Interviewer: The target is a DUF4355 domain-containing protein from the Staphylococcus intermedius group.

Target sequence: VNERVNEEMARRTKEMRQQIQDELTEKQKEADKLRKMNAEQKHQYELEKAEKERDDYKQQLESYKMRQEAMAMFNDAGMQAPESLLNMVVQDTAEATKEAVDSLVSMVKQDVQTRI

Starting binder: SLEGMSGSERRRVLFRTKSKFARNFRKAIRDYERKIAAAPDPESEETRENRDALALFRELLQIALRRRALL

Backbone model:
Amino acid sequence: VNERVNEEMARRTKEMRQQIQDELTEKQKEADKLRKMNAEQKHQYELEKAEKERDDYKQQLESYKMRQEAMAMFNDAGMQAPESLLNMVVQDTAEATKEAVDSLVSMVKQDVQTRI
Amino acid sequence: SLEGMSGSERRRVLFRTKSKFARNFRKAIRDYERKIAAAPDPESEETRENRDALALFRELLQIALRRRALL
Repeated sequence: VNERVNEEMARRTKEMRQQIQDELTEKQKEADKLRKMNAEQKHQYELEKAEKERDDYKQQLESYKMRQEAMAMFNDAGMQAPESLLNMVVQDTAEATKEAVDSLVSMVKQDVQTRI
Repeated sequence: SLEGMSGSERRRVLFRTKSKFARNFRKAIRDYERKIAAAPDPESEETRENRDALALFRELLQIALRRRALL
């Protein structure tokens, strides 16, 4: 058994143990908080938590959809956009994303027309 | 679509967008150049894709600079 392999395994085990301990500490703090709240406060806390989780999922879905739409627009313009270009044009809203893609595509098309 | 905007508004939007793109294209070029230079296997599929992306951003930068000069 290689000494370097043993040292790396020990370090990774220590890091994993710390991660697990941190997660358990956070879960315990949340549980303590819930025990101290009255019933109405617990319902409001859980509602706000669920709403935040829903909003997060909605934002992820919107971002994915905007990226797919931007990719389709670039493909229609004859461009295969790498992920970094897609990330560059995706904005907070679908309208802003379309404007960014349209501006870039128009710039390219206008340059081709000028050069012909 | 820019068709519902006045001429001055359309030019201002196009100018702002072109300036933003050029800065982002230069950053992307530097990032890809670093990734390619640091690649452990210069013939990997990932490195080939990075070279293709670099070529694209270089062309886009030239287009953006040409359009800025024409405005």

All structures and binding outcomes here are computed, and none are measured.

The first step swaps binder Arg67 to Tyr. The arginine lies against target Met107, Gln110 and Asp111 and hydrogen-bonds to Gln110 and Thr114. Does this weaken the predicted interaction?

Designer: Yes, greatly, so the starting design remains our template. The variant has no reliable bound position. A rigid aromatic ring probably suits this largely polar patch poorly.

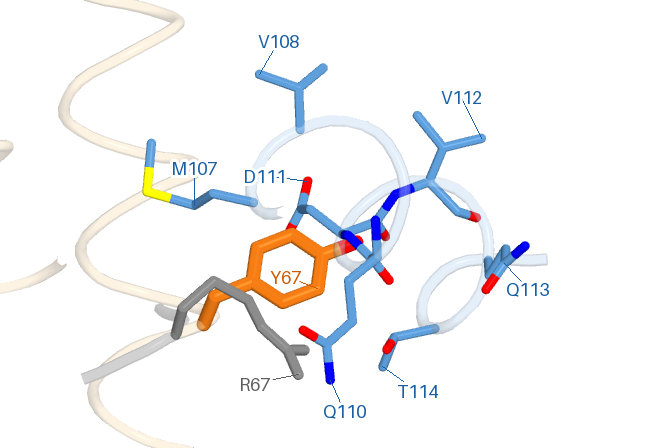
Binder Arg67 to Tyr is overlaid on the earlier pose, with the old side chain gray, the new one orange, and target residues including Gln110 and Thr114 blue. In every panel, a dashed line is a polar contact in that particular model; the text counts only contacts that most of the models share.

Interviewer: Next come Leu56 to Met, Phe57 to His and Ile63 to Thr in the binder's second helix. Leu56 touches target Pro82; Phe57 covers target Pro82, Ser84, Leu85 and Met88; Ile63 meets target Met107, Val108 and Asp111. Is this variant tighter or looser than the template?

Designer: Looser, by prediction, and its placement is uncertain. Histidine and threonine may be too polar here, though neither is isolated.

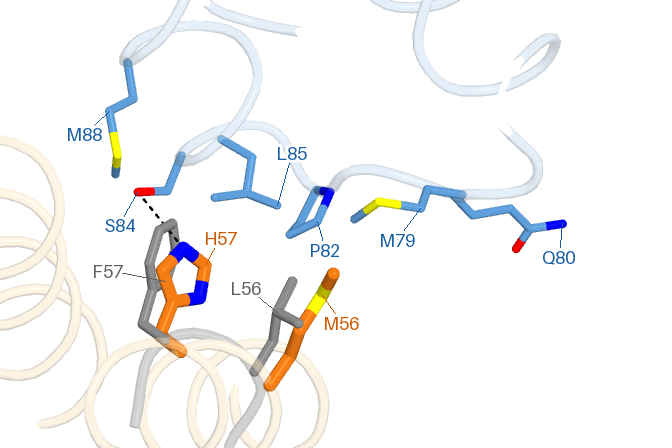
Binder Phe57 to His and Leu56 to Met appear beside target Pro82, Leu85 and Met88.

Interviewer: Now binder Ser1 to Pro, Phe25 to Asn and Arg67 to Tyr. Ser1, in a loop, has no stable contact; Phe25, in the first helix, touches target Met88 and Leu104; Arg67 bonds as before. True or false: predicted binding is less tight?

Designer: True, by a wide margin, and no dependable complex emerges. Tyr67 could account for that alone, so the cost of losing Phe25 is unclear.

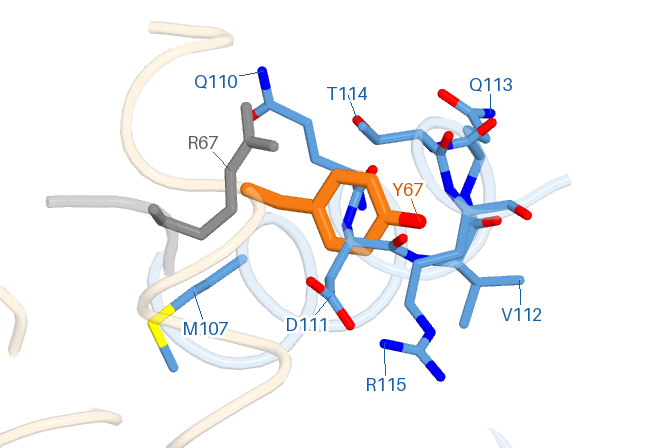
Binder Arg67 to Tyr is overlaid on the earlier pose near target Gln110, Asp111 and Thr114.

Interviewer: Which way does affinity move with binder Phe57 to Ala alone, removing the ring from target Pro82, Ser84, Leu85 and Met88?

Designer: Sharply downward in the prediction, with no trustworthy placement. A methyl group presumably cannot cover this mostly hydrophobic surface.

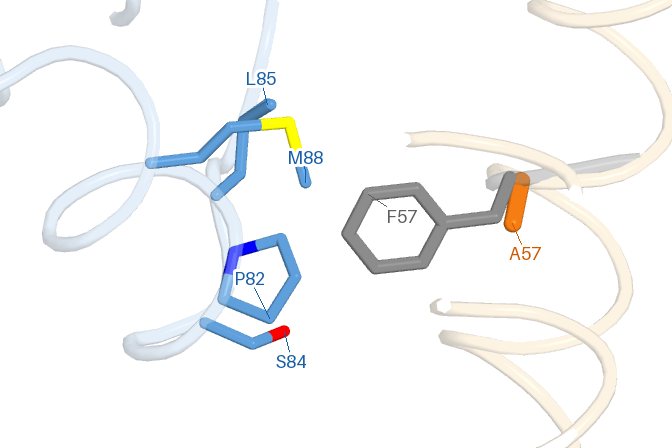
Binder Phe57 to Ala is overlaid on the earlier pose beside target Pro82, Ser84, Leu85 and Met88.

Interviewer: Take binder Ala28 to Leu with Ile63 to Thr. Ala28, in the first helix, grazes target Met88, while Ile63 rests on target Met107, Val108 and Asp111. Tighter or looser?

Designer: Much looser, as modelled, and the pose is unresolved. Leucine might crowd the interface, or threonine might weaken hydrophobic packing. The template is still the starting design.

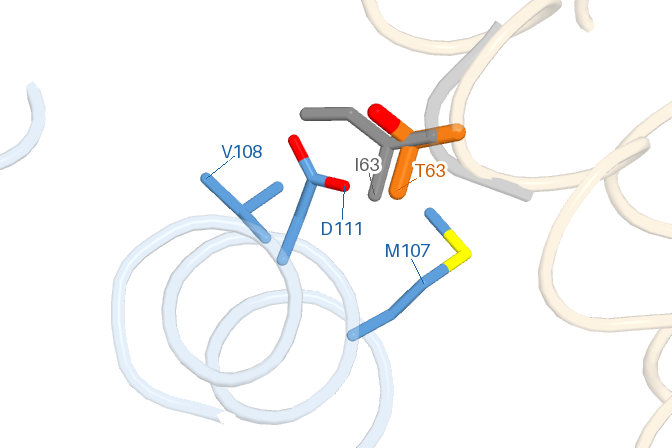
Binder Ile63 to Thr is shown with target Met107, Val108 and Asp111.

Interviewer: Next are binder Lys27 to Ala, Tyr32 to His and Leu56 to Phe. In the first helix, Lys27 has no lasting contact, and Tyr32 touches and hydrogen-bonds to target Ser84. Leu56 meets target Pro82. Do these weaken the interaction?

Designer: No, it is predicted to tighten, and this becomes the template. Ala27 makes no regular contact, His32 keeps the hydrogen bond, and Phe56 spreads across target Met79, Gln80, Pro82 and Leu85. Binder Phe21 and Phe25 also reach target Met107. Broader packing may help, but no single swap can take the credit.

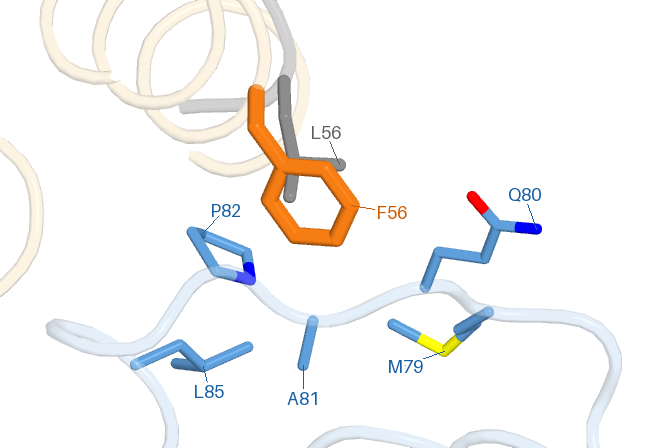
Binder Leu56 to Phe appears with target Met79, Gln80, Pro82 and Leu85.

Interviewer: Consider binder Phe25 to Tyr and Phe57 to Tyr. Phe25 contacts target Met88, Leu104 and Met107, and Phe57 contacts target Ser84, Leu85 and Met88. Is this a tighter or looser binder than the new template?

Designer: Looser, the prediction says. Tyr25 retains only target Met88. Tyr57 hydrogen-bonds to target Ser84 and the Leu85 backbone, but binder His32 loses its bond and Phe21 loses some packing. The hydroxyls may disturb the fit.

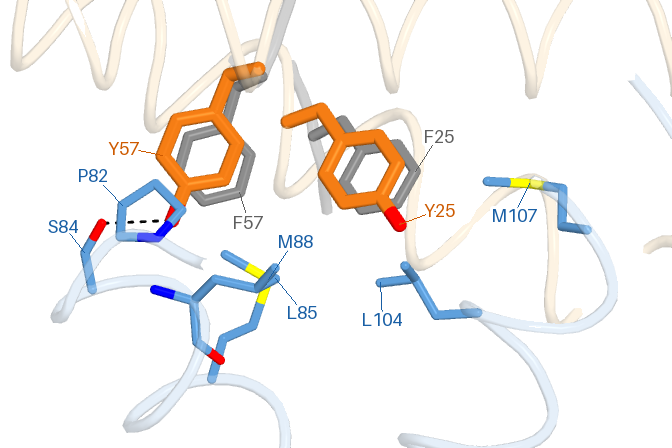
Binder Phe25 to Tyr and Phe57 to Tyr are drawn with target Ser84, Leu85, Met88 and Leu104.

Interviewer: Binder Phe56 to Glu replaces the ring lying across target Met79, Gln80, Pro82 and Leu85. True or false: the variant is expected to bind less tightly?

Designer: True. Glutamate touches only target Pro82, and binder Phe21 loses target Met107. A charge is probably unwelcome on this greasy patch.

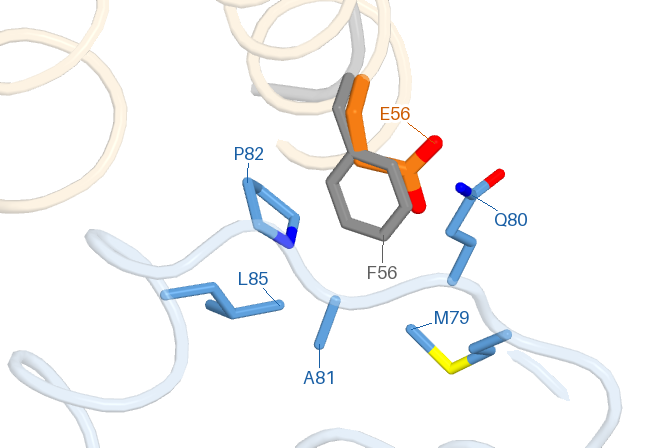
Binder Phe56 to Glu is shown near target Met79, Pro82 and Leu85.

Interviewer: Now binder Phe15 to Val, Ala53 to Ile and Phe57 to Asn. First-helix Phe15 touches target Met88, Val89, Ala100 and Leu104; second-helix Ala53 meets target Pro82; Phe57 covers target Ser84, Leu85 and Met88. Where does affinity go?

Designer: Far downward, as computed, with no credible bound arrangement. Losing Phe57 may be enough, judging from the alanine swap, though the others could contribute.

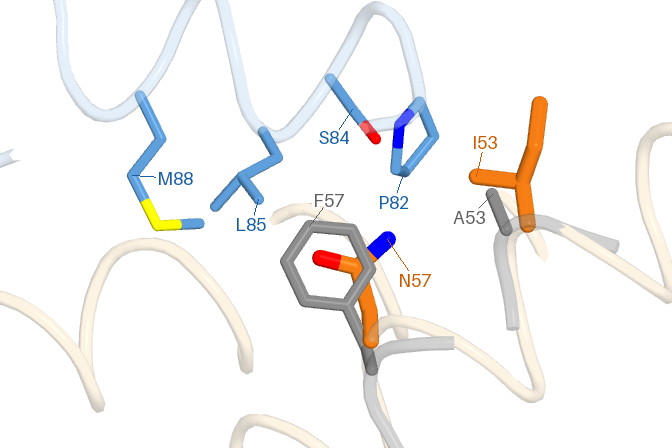
Binder Phe57 to Asn and Ala53 to Ile are overlaid on the earlier pose near target Pro82 and Leu85.

Interviewer: What about binder Val13 to Ile and Leu60 to Phe? First-helix Val13 has no consistent contact, and second-helix Leu60 sits against target Leu85. Tighter or looser?

Designer: Predicted binding is much looser. Ile13 stays uninvolved, while Phe60 reaches target Met79, Leu104 and Val108. Binder Phe25 loses target Met107, and binder Phe56 loses target Met79 and Gln80. The larger residue at 60 may displace its neighbours.

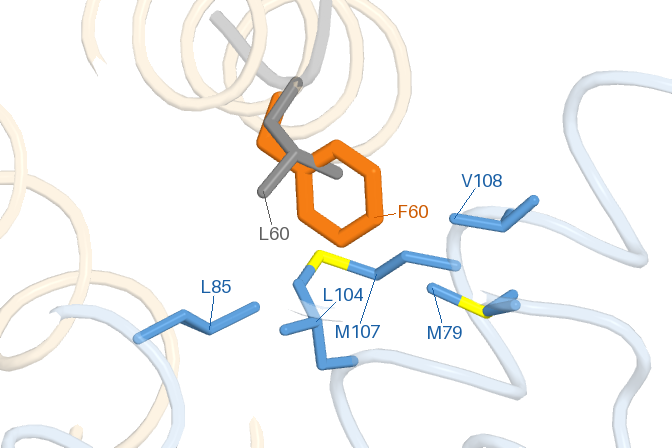
Binder Leu60 to Phe appears among target Met79, Leu85, Leu104 and Val108.

Interviewer: Further along that helix come binder Ala64 to Gln, Arg66 to Trp and Arg67 to Asn. Ala64 and Arg67 touch target Met107. Arg66 forms a salt bridge with target Asp111 and lies against the target's like-charged Arg115. Does the interaction weaken?

Designer: Yes, severely in the prediction. Gln64 still meets target Met107, but Trp66 only brushes target Asp111, Asn67 skims target Met107, and binder Ile63 loses target Val108. The missing salt bridge is a plausible contributor.

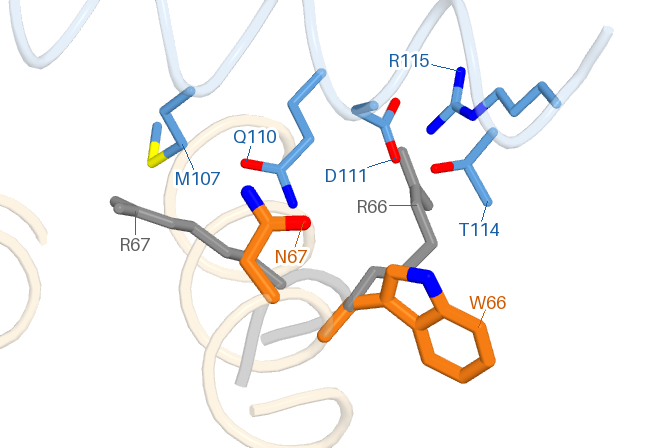
Binder Arg66 to Trp and Arg67 to Asn are shown with target Met107, Asp111 and Arg115.

Interviewer: In the first helix, take binder Asn24 to Gly and Ala28 to Asn. Asn24 rests on target Met88, which Ala28 just grazes. Is the variant tighter or looser than the template?

Designer: Tighter, by prediction, so both swaps carry forward. Gly24 scarcely reaches target Met88, and Asn28 skims target Ser84 and Met88. Binder Phe21 trades target Met107 for Met88, which binder Phe57 releases. These contacts don't clearly explain the gain.

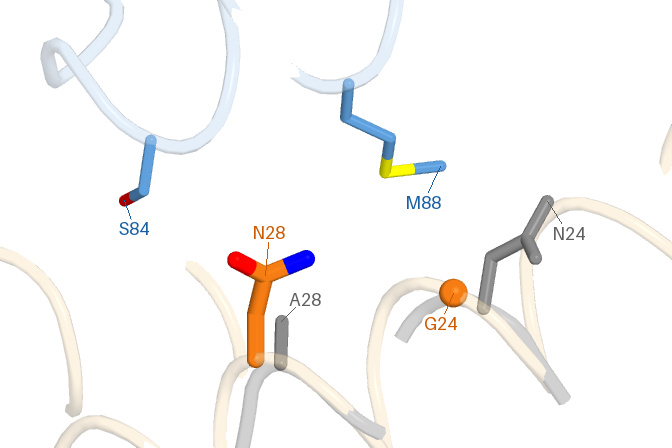
Binder Asn24 to Gly and Ala28 to Asn appear beside target Ser84 and Met88.

Interviewer: Next are binder His32 to Thr, Ala53 to Gln and Phe56 to Tyr. His32 bonds to target Ser84, Ala53 touches target Pro82, and Phe56 covers target Met79, Gln80, Pro82 and Leu85. True or false: binding is less tight?

Designer: False; predicted binding is roughly equal, and the template stays. Thr32 disengages, but Gln53 hydrogen-bonds to target Ser84. Tyr56 touches target Gln80 and Pro82 and bonds to the Gln80 backbone. The new bonds may offset the lost contacts.

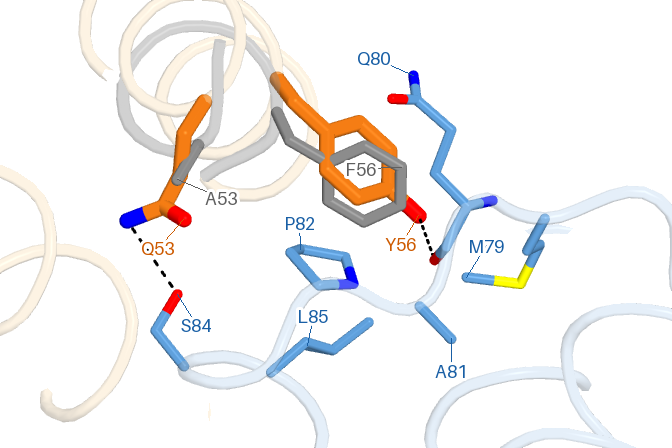
Binder Phe56 to Tyr and Ala53 to Gln are drawn with target Gln80, Pro82 and Ser84.

Interviewer: Binder Lys18, in the first helix, leans on target Met107. Which way does affinity move with Lys18 to Tyr?

Designer: Steeply downward, as modelled. Tyrosine keeps that contact, but binder Ala53 loses target Pro82, binder Ile63 loses target Val108, and the Arg66 salt bridge breaks. The ring may shift how the whole binder sits.

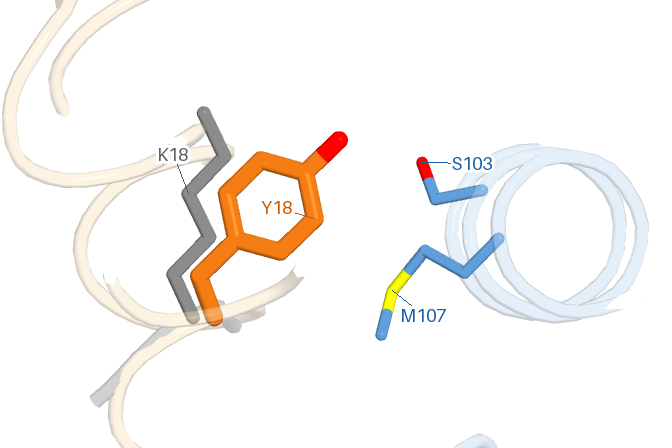
Binder Lys18 to Tyr is shown near target Ser103 and Met107, with the old binder overlaid on the new pose.

Interviewer: Nearby, binder Phe21 touches target Met88, Ser103 and Leu104. Tighter or looser after Phe21 to Tyr?

Designer: Neither, really, in the prediction, so Phe21 stays. Tyrosine meets target Met88, Ala100 and Leu104, suggesting that either ring can serve here.

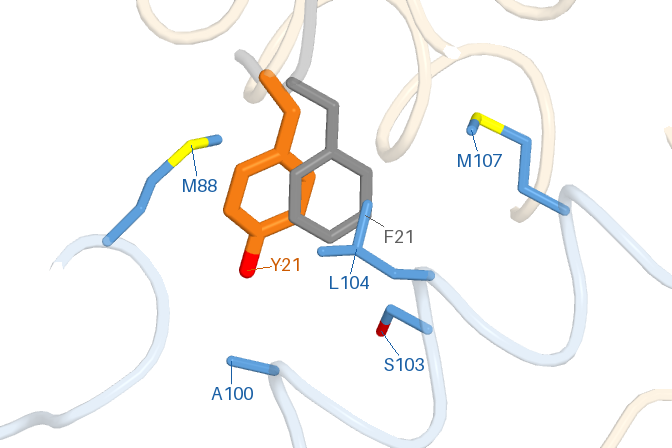
Binder Phe21 to Tyr appears with target Met88, Ala100, Ser103 and Leu104.

Interviewer: Does binder Phe56 to Ile, replacing the ring over target Met79, Gln80, Pro82 and Leu85, weaken the interaction?

Designer: No, the computed interaction is essentially unaffected, and the template holds. Isoleucine touches only target Pro82, so the ring's wider reach seems dispensable.

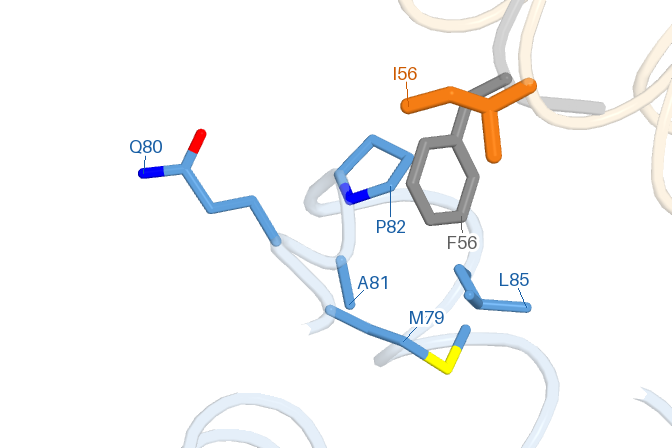
Binder Phe56 to Ile is shown beside target Met79, Pro82 and Leu85.

Interviewer: With Phe56 to Met at that same binder site, is the variant tighter or looser than the template?

Designer: Neither; predicted affinity about matches it, and Phe56 stays. Methionine also touches only target Pro82. Glutamate did likewise and fared worse, which points to its charge as the problem.

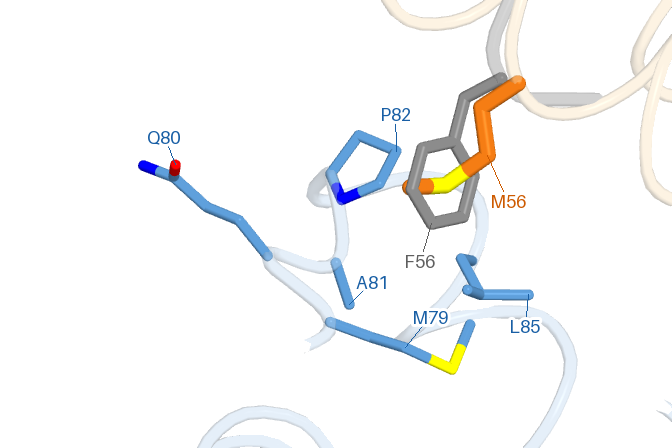
Binder Phe56 to Met is drawn near target Gln80, Pro82 and Leu85.

Interviewer: Binder Phe57 now rests on target Ser84 and Leu85. True or false: Phe57 to Tyr alone loosens binding?

Designer: True, in the prediction. Tyrosine keeps those contacts, adds target Pro82, and hydrogen-bonds to target Ser84 and the Leu85 backbone, but binder Leu60 loses target Leu85. The bonds may not repay the cost of burying a hydroxyl and disturbing nearby packing.

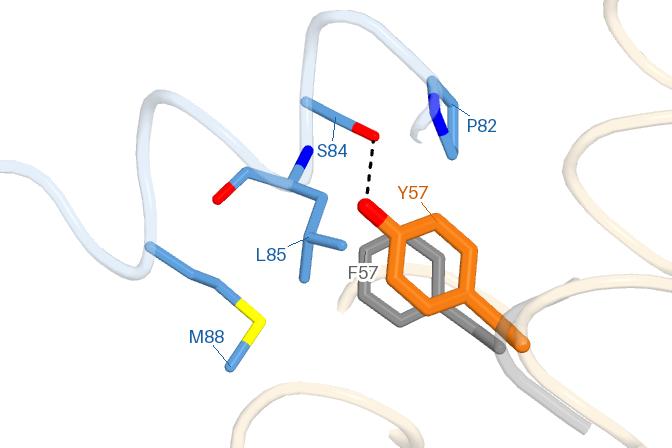
Binder Phe57 to Tyr appears with target Pro82, Ser84 and Leu85.

Interviewer: In this template, binder Arg67 only brushes target Gln110 and Thr114. Where does affinity move with Arg67 to Gln?

Designer: Upward, as predicted, making this the template. Glutamine lies against target Met107, Gln110 and Asp111 and hydrogen-bonds to Asp111 and Thr114. Binder Leu70 gains target Thr114, and binder Phe21 returns from target Met88 to Met107. A flexible amide, shorter than arginine, seems to fit this polar patch well.

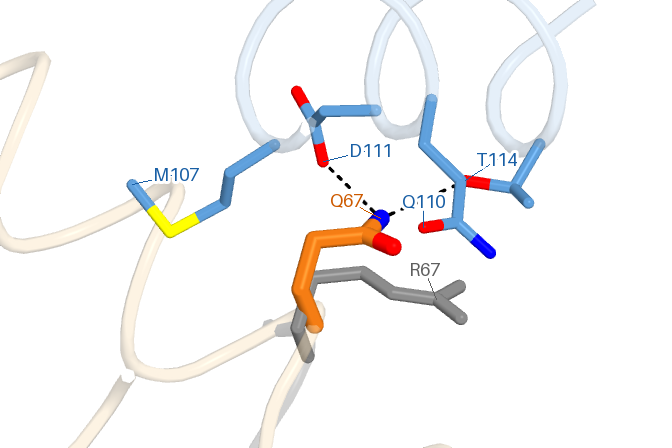
Binder Arg67 to Gln is shown with target Met107, Gln110, Asp111 and Thr114.

Interviewer: Which design is best overall?

Designer: That one, which has a confidently modelled interface and is predicted to bind far better than the start. It carries Asn24 to Gly, Lys27 to Ala, Ala28 to Asn, Tyr32 to His, Leu56 to Phe and Arg67 to Gln.

Final binder: SLEGMSGSERRRVLFRTKSKFARGFRANIRDHERKIAAAPDPESEETRENRDALAFFRELLQIALRQRALL

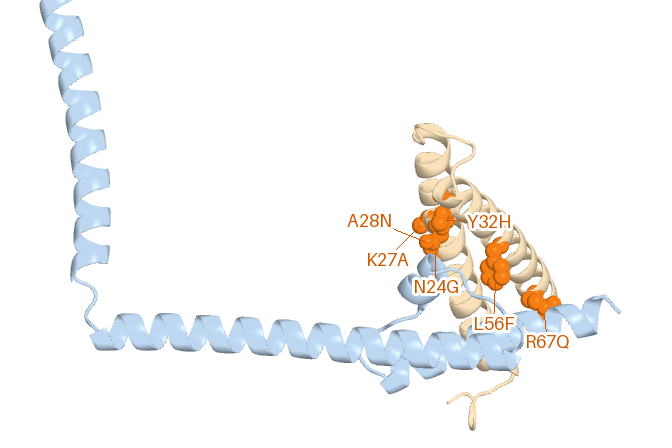
The whole final complex shows the target in pale blue and the binder in pale orange, with side chains that differ from the start as orange spheres.

Interviewer: What does this target want from a binder?

Designer: The predictions favor a hydrophobic face over target Pro82, Leu85, Met88, Leu104, Met107 and Val108, supplied by binder Phe21, Phe25, Phe56, Phe57, Leu60 and Ile63. Position 57 prefers phenylalanine even to tyrosine, whereas 21 accepts either ring and 56 accepts phenylalanine, isoleucine or methionine. Support for Phe25, Leu60 and Ile63 comes only from contacts and combined swaps.

Around that face, they favor polar partners: binder Gln67 for target Asp111 and Thr114 and, less certainly, binder Arg66 for target Asp111 and a hydrogen bond to target Ser84. Binder Gly24 and Asn28 are favored as a pair, for unclear reasons.

On the binder, they argue against tyrosine at 18 or 67, negative charge at 56, a small or polar residue at 57 and probably extra bulk at 60. New contacts at one position can come with losses elsewhere, so judge each swap across the whole interface.